Side-chain changes in a nanobody against a DUF3232 protein

The target was a DUF3232 domain-containing protein from Thermoanaerobacteraceae: MIREKFNSLVEKIKSSGSSFVTDDMLAIEEYIKACGNYVKAVIDMEAAMIAARDRMEPREYREYIAQLDKNRKVVHDSLIASTKLINRLCETYGEPIIYTGGDNRIEIAEFAKKVIDEIFMTRTL

The starting binder was a nanobody: QVQLVESGGGLVQAGGSLRLSCAASGITLSFKALAWYRQDPGKQRALVARITIQGITKYDDSVKGRFTISRDNAKNTVHLQMNSLKPEDTAVYYCNALDILRPKDYWGQGTQVTVSS

Structure prediction before any mutation:
């Protein structure tokens, strides 16, 4: 389903005759990259949190988790920006918006995982 | 409200089996690391088994080969299959969900497992 939306958008861009075809194709690639970067950041944060739980004093752990969360938020903000751009691109070409959720940070993160899972056909446990 | 509710505990003879279940409501488990902990009186909770977002498992050495953790994100549950139970496995078992995105721990209320010799 999400793959079909990307394929439809790609076909519209390629057939448009626009002088912006190359930039618009790159924008799709950058969005997919932003989704992957965020999913990786969440997985890396999970591993770091798990490892730290057994080794740090409670105050040190809380400070460490706060720093990890700051780093995750940076990657999340980049994803939010890329999500807005891809939806604007969909509108430019008269295609259905890729992301229809709100600005809720959790919903955007969950959608990025769906994009990665569908495009790479990865099963999630 | 967010709840984790454990079930499946009880009294069983040594060598027996139990299957613990944890059902989540008010949250989804898909972006959470899931675990079972045990607690003995007067002690801190100790990790028994953990399963990551990607399904990678880890077990305490005392339960390897006997216990299996599994997750079902579609049913919003996590399970602990406990085989070849020993009296030493007697404890209160707690379900834990670590939310990576908030970040925050959620805990169940616990279920008693008692293994008689």
């Amino acid at each position: 389903m999400i793959r079909e939306k990307f394929n439809s958008l790609v076909e519209k861009i390629k057939s448009s005759g626009s002088s912006f075809v190359t930039d618009d194709m790159l924008a799709i690639e950058e969005y997919i990259k932003a989704c992957g970067n965020y999913v990786k950041a969440v997985i890396d944060m999970e591993a770091a949190m798990i490892a730290a739980r057994d080794r740090m004093e409670p105050r040190e752990y809380r400070e460490y988790i706060a720093q990890l969360d700051k780093n995750r938020k940076v990657v999340h903000d980049s994803l939010i920006a890329s999500t807005k751009l891809i939806n604007r691109l969909c509108e430019t070409y008269g295609e259905p918006i890729i992301y229809t959720g709100g600005d809720n940070r959790i919903e955007i993160a969950e959608f990025a995982k769906k994009v990665i899972d569908e495009i790479f056909m990865t099963r999630t446990l | 409200q967010v709840q984790l509710v454990e079930s499946g505990g009880g009294l069983v003879q040594a060598g027996g089996s139990l299957r613990l279940s944890c059902a989540a409501s008010g949250i989804t488990l898909s972006f959470k690391a899931l675990a079972w902990y045990r607690q003995d009186p007067g002690k801190q909770r100790a990790l028994v088994a953990r399963i990551t977002i990607q399904g990678i498992t880890k077990y305490d050495d005392s339960v390897k080969g006997r216990f299996t953790i599994s997750r079902d994100n579609a049913k919003n549950t996590v399970h602990l299959q406990m085989n070849s139970l020993k009296p030493e496995d007697t404890a209160v078992y707690y379900c834990n969900a670590l939310d990576i995105l908030r970040p925050k721990d959620y805990w169940g209320q616990g279920t008693q497992v008692t293994v008689s010799s």

The site was helical, with the target's hydrophobic Val42, Met45, Met49 and Ile65 lying among charged residues such as Glu46, Arg53 and Arg72. All three binding loops of the nanobody, CDR1 to CDR3, reached it. Numbering is sequential along each chain, without an antibody scheme. All structures and binding effects here were computed, not measured. Each variant was made from the baseline, the best design so far, and compared with it.

Leu101→Ile with Asp105→Gln, both in CDR3, was predicted to weaken binding. Ile101 kept the backbone hydrogen bond to target Arg72 but stopped packing against it and Val42, while the salt bridge from position 105 to target Arg53 became a hydrogen bond. Either loss could have been responsible.

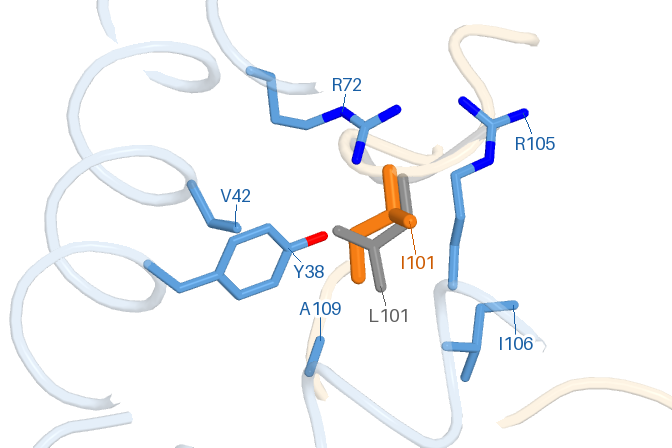
Leu101→Ile is shown near target Val42, Arg72 and Ile106, with the old side chain gray, the new orange and the target blue. Throughout, dashed lines are the polar contacts of just the one model drawn; some don't hold up in repeat predictions, and the text doesn't count them.

With Leu98→Phe and Asp105→Glu, predicted binding was greatly reduced. These CDR3 positions had engaged target Met49 and Arg53, respectively. The variant could not be placed reliably, so crowding by the ring remained a conjecture.

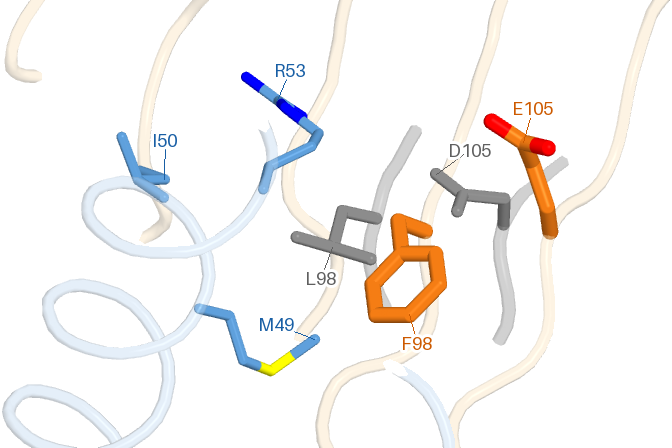
Leu98→Phe and Asp105→Glu are shown beside target Met49, Ile50 and Arg53.

Thr52→Glu in CDR2 with Asp105→Glu was predicted to be helpful, and this became the baseline. Glu52 added packing against target Ile50, despite lying near the like-charged Glu46. Glu105 preserved the salt bridge, and binder Tyr37 and Leu101 gained hydrogen bonds to target Arg53 and Arg105, respectively. The tolerance of Glu105 here cast suspicion on Phe98 in the preceding variant.

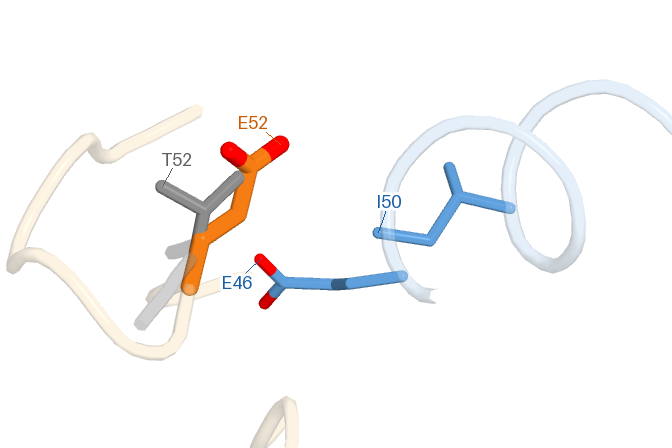
Thr52→Glu is shown beside target Glu46 and Ile50.

Pro103→Phe in CDR3, with the reversions Glu52→Thr and Glu105→Asp, was predicted to strengthen binding further. This new baseline differed from the start only at position 103, which isolated the benefit of phenylalanine. Like proline, it lay against target Met45, Met49, Ile65 and Asp69, but its larger ring probably covered this mostly hydrophobic patch better. Binder Arg50 and Lys58 also gained salt bridges to target Asp54.

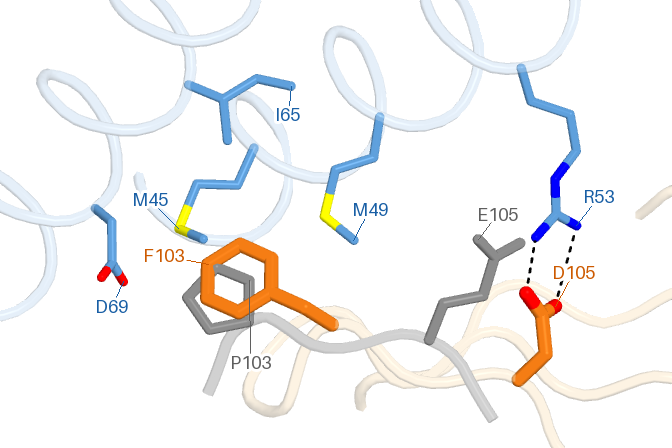
Pro103→Phe and Glu105→Asp are shown with target Met45, Met49, Arg53 and Ile65.

The variant combining Ile100→Gly and Phe103→Met was expected to be a much weaker binder. Ile100 had rested on target Val42, Met45, Glu46 and Met49, whereas glycine only grazed the surface. Met103 also lacked the ring's contacts with both target methionines, so the pair probably stripped the hydrophobic center of the interface.

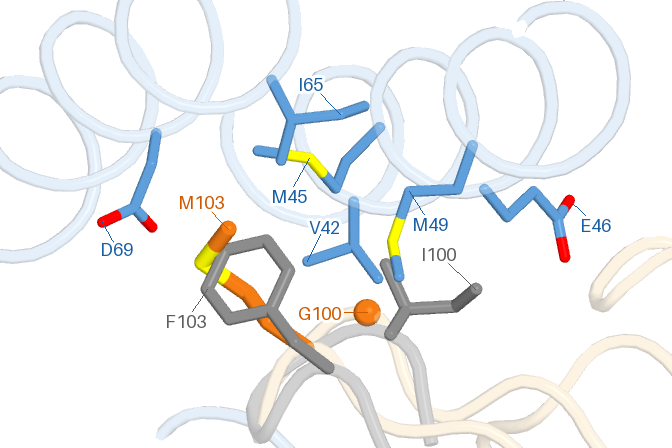
Ile100→Gly and Phe103→Met are shown with target Val42, Met45, Met49 and Ile65.

Ile53→Arg in CDR2 with Ile100→Tyr was predicted to be very harmful. Both isoleucines had touched target Glu46, with Ile53 also making a backbone hydrogen bond to it. No dependable complex emerged to show whether the bulkier replacements simply lacked room.

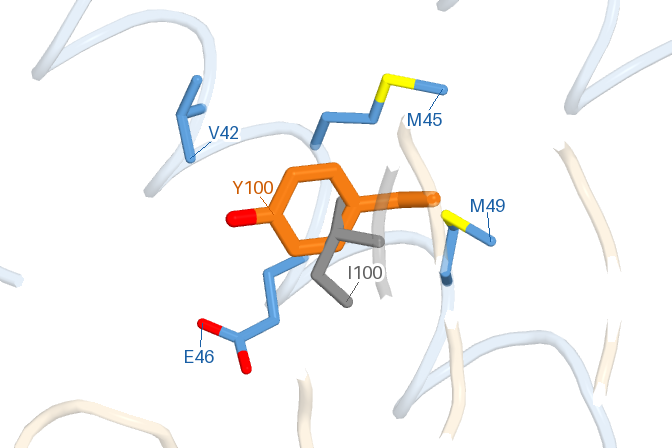
Ile100→Tyr is shown among target Val42, Met45, Glu46 and Met49.

Arg50→Thr in CDR2 and Asn96→Ser in CDR3 sharply reduced predicted binding. Threonine gave up arginine's packing against target Ile50 and its salt bridge to Asp54. Ser96 lost only a marginal contact with target Arg53, but binder Asp105 also lost its bridge to that residue. The loss of charge pairing was a likely cause.

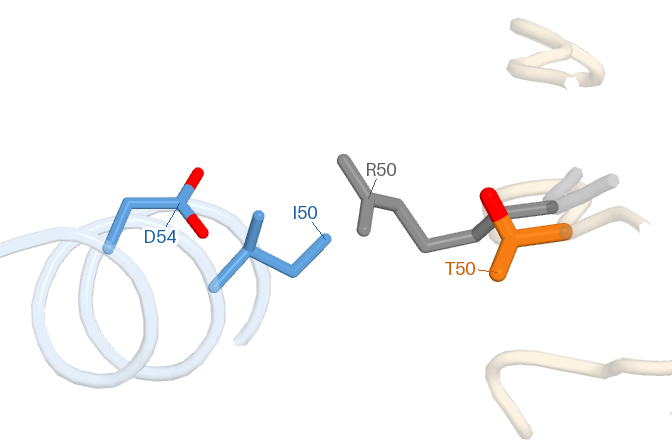
Arg50→Thr is shown beside target Ile50 and Asp54.

Leu98→Ile together with Phe103→Ile was predicted to weaken binding greatly. Position 98 lost target Met49, position 103 lost target Ile65, and binder Lys58 no longer paired with target Asp54. Both replacements were hydrophobic, which suggested that shape and reach mattered too.

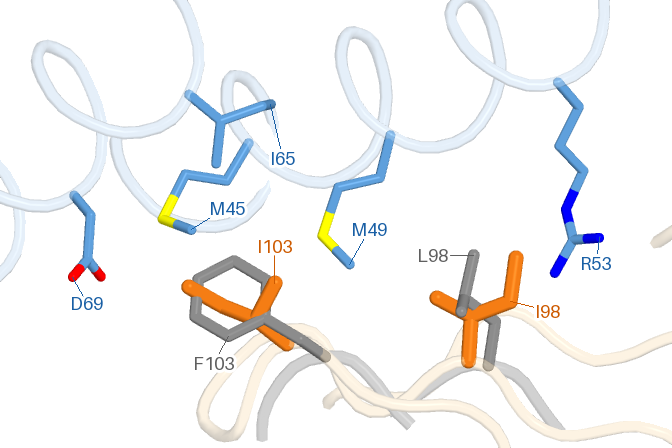
Leu98→Ile and Phe103→Ile are shown with target Met49, Arg53 and Ile65.

In CDR1, Ser30→Arg and Ala33→Lys were expected to give a far weaker binder. Ser30 had only brushed target Glu110 and Lys113, while Ala33 sat against Glu46. Lysine may have been too long for that space despite its complementary charge, but the model gave no trustworthy arrangement.

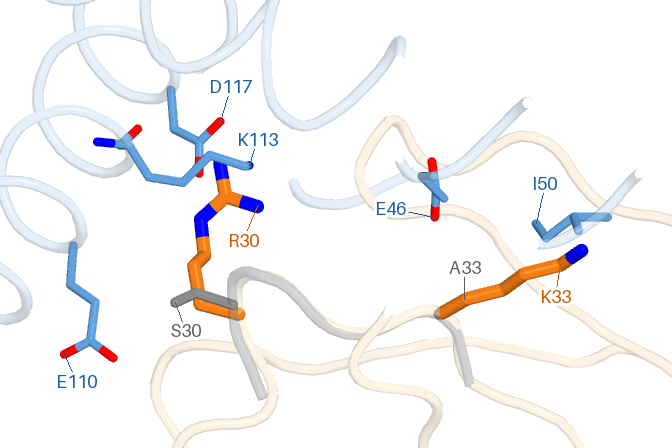
Ser30→Arg and Ala33→Lys are shown near target Glu46, Glu110 and Lys113, with the variant laid onto the baseline's pose.

Predicted binding was reduced by Thr28→Ile, Ser30→Ala and Ile53→Phe together. Phe53 kept the contacts with target Glu46 and spread onto Val39, Val42, Ile43 and Lys113. In CDR1, however, Ile28 lacked threonine's hydrogen bond to target Glu110, and Ala30 made no lasting contact. The broader packing apparently did not compensate.

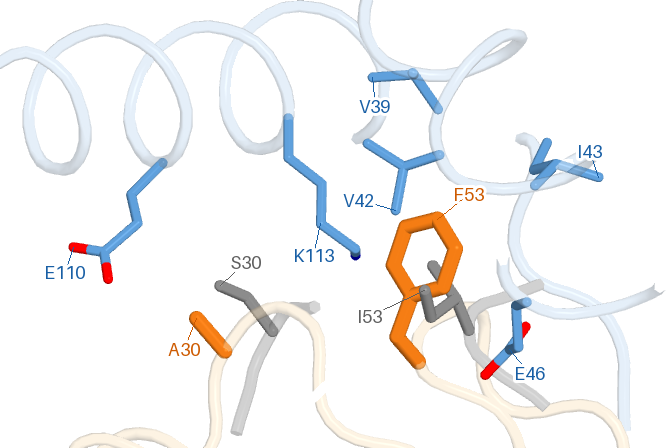
Ile53→Phe and Ser30→Ala are shown with target Val42, Ile43, Glu46 and Glu110.

Thr28→Arg, Ala33→Asn and Ile53→Tyr were jointly predicted to be strongly harmful. The original residues had held target Glu110 and Glu46. The variant had no reliable binding geometry, so contacts could not apportion the blame.

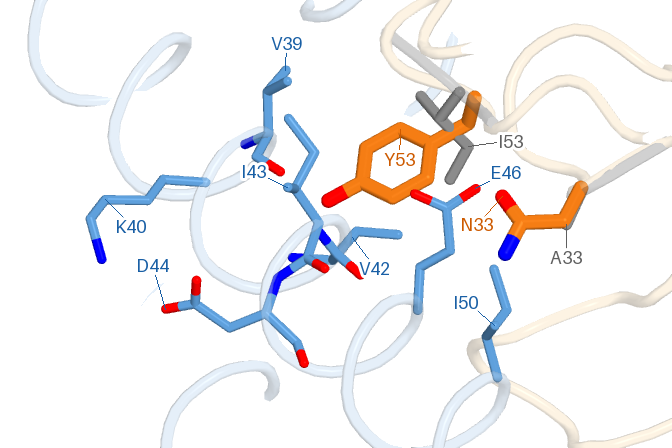
Ile53→Tyr and Ala33→Asn are shown near target Val42, Ile43 and Glu46, with the variant overlaid on the baseline's pose.

With Thr28→Ser, Ser30→Arg and Phe103→Pro, predicted binding fell steeply. Arg30 gained a salt bridge to target Glu110, but Ser28 lost the hydrogen bond there, and binder Phe31 came away from target Tyr38 and Lys113. Proline touched the same residues as phenylalanine, yet probably surrendered the earlier benefit of the larger ring.

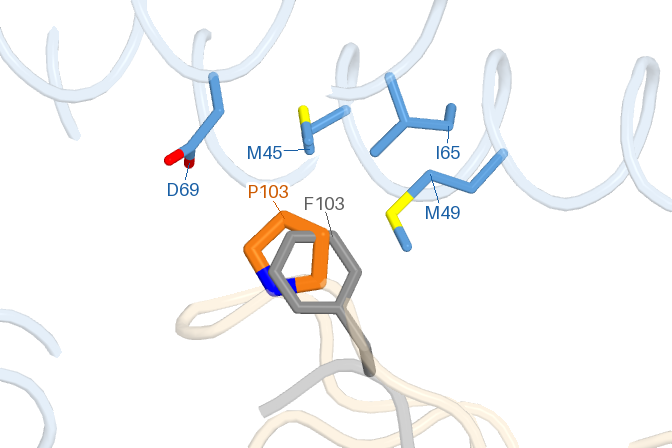
Phe103→Pro is shown against target Met45, Met49, Ile65 and Asp69.

Lys32→Val in CDR1 with Leu101→Thr improved predicted binding, and both changes entered the baseline. Neither residue at position 32 made steady contact, and Thr101 lay against target Val42 and Arg72 as leucine had, so the local contacts did not explain the gain. A small repositioning may have helped, since binder Ile53 now reached target Val42 and Ile43, and binder Asn96 hydrogen-bonded to target Arg53, although Leu98 lost its packing there.

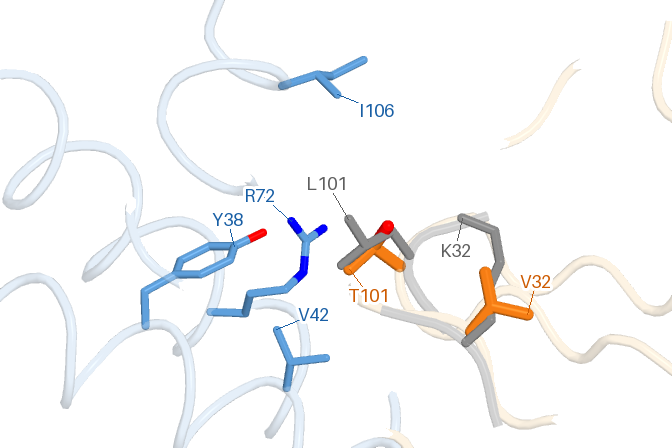
Leu101→Thr and Lys32→Val are shown with target Tyr38, Val42, Arg72 and Ile106.

Phe31→Trp in CDR1 with Arg102→Met in CDR3 was predicted to weaken binding severely. Tryptophan retained target Tyr38, Val42, Ala109 and Lys113 and added Val39, while position 102 lost only a glancing contact with target Ile106. These differences left so large an effect unexplained.

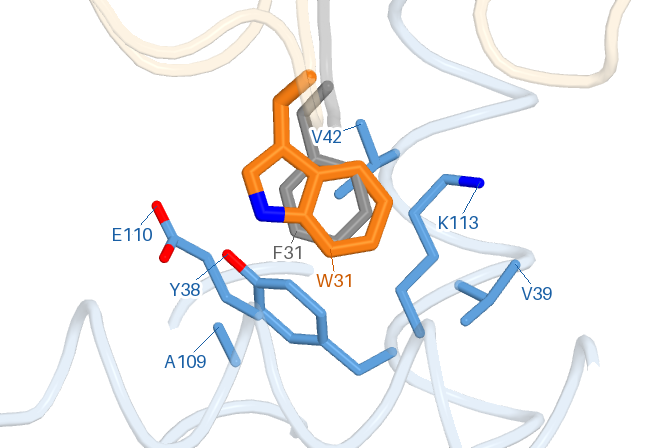
Phe31→Trp is shown among target Tyr38, Val39, Val42, Ala109 and Lys113.

Ser30→Glu, Lys58→Ser and Phe103→Arg left predicted binding essentially unchanged, and the baseline was kept. Glu30 paired with target Lys113 but approached the like-charged Asp117, and Ser58 gave up what had become a faint contact with target Asp54. Arg103 retained the ring's packing partners, added target Ala66 and formed a salt bridge with Asp69. Its long aliphatic stem plausibly stood in for the ring.

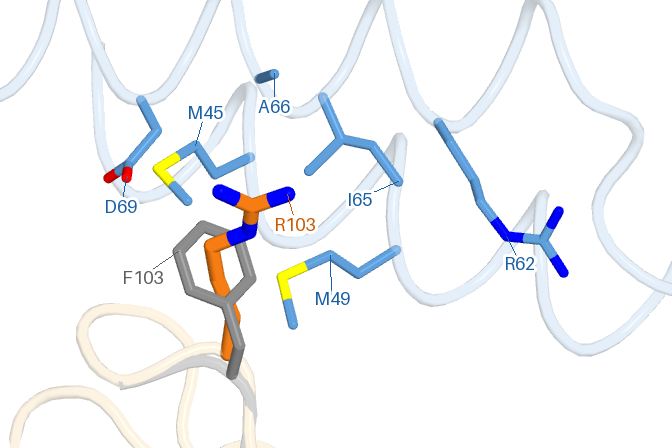
Phe103→Arg is shown with target Met45, Met49, Ile65, Ala66 and Asp69.

The best design carried Lys32→Val, Leu101→Thr and Pro103→Phe, and was expected to be a much stronger binder than the start, with a confidently modelled interface: QVQLVESGGGLVQAGGSLRLSCAASGITLSFVALAWYRQDPGKQRALVARITIQGITKYDDSVKGRFTISRDNAKNTVHLQMNSLKPEDTAVYYCNALDITRFKDYWGQGTQVTVSS

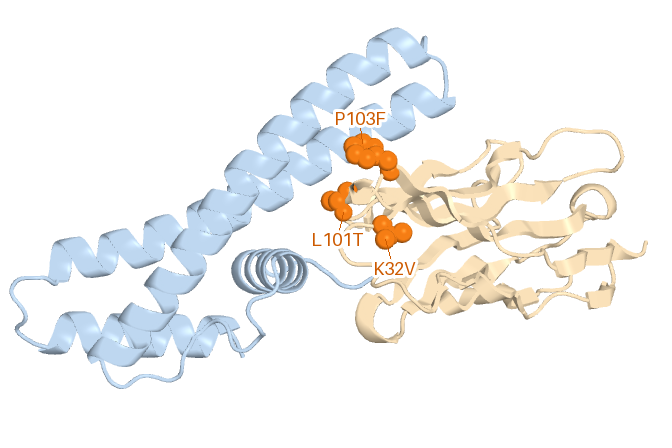
The final complex is shown with the target pale blue, the binder pale orange and the changed side chains as orange spheres.

Against this target, the predictions favored a hydrophobic center of binder Leu98, Ile100 and Phe103 over the patch around target Met45 and Met49. Position 103 appeared to need a large side chain spanning from those methionines to Ile65, and arginine was tolerated there alongside other changes. Beside this center, the preferred binder placed Phe31, Ile53 and Thr101 against target Val42 and a small Ala33 against Glu46. Val32 and Thr101 were supported only as a pair.

Around the edge, the predictions favored polar partners: binder Thr28 for target Glu110, binder Arg50 for target Asp54, and an acidic residue at binder position 105 for target Arg53. They disfavored variants that removed these partners, shrank Ile100, reshaped Leu98, or added bulk at binder positions 31, 33, 53 or 100, although each of these cautions rested on changes made in combination.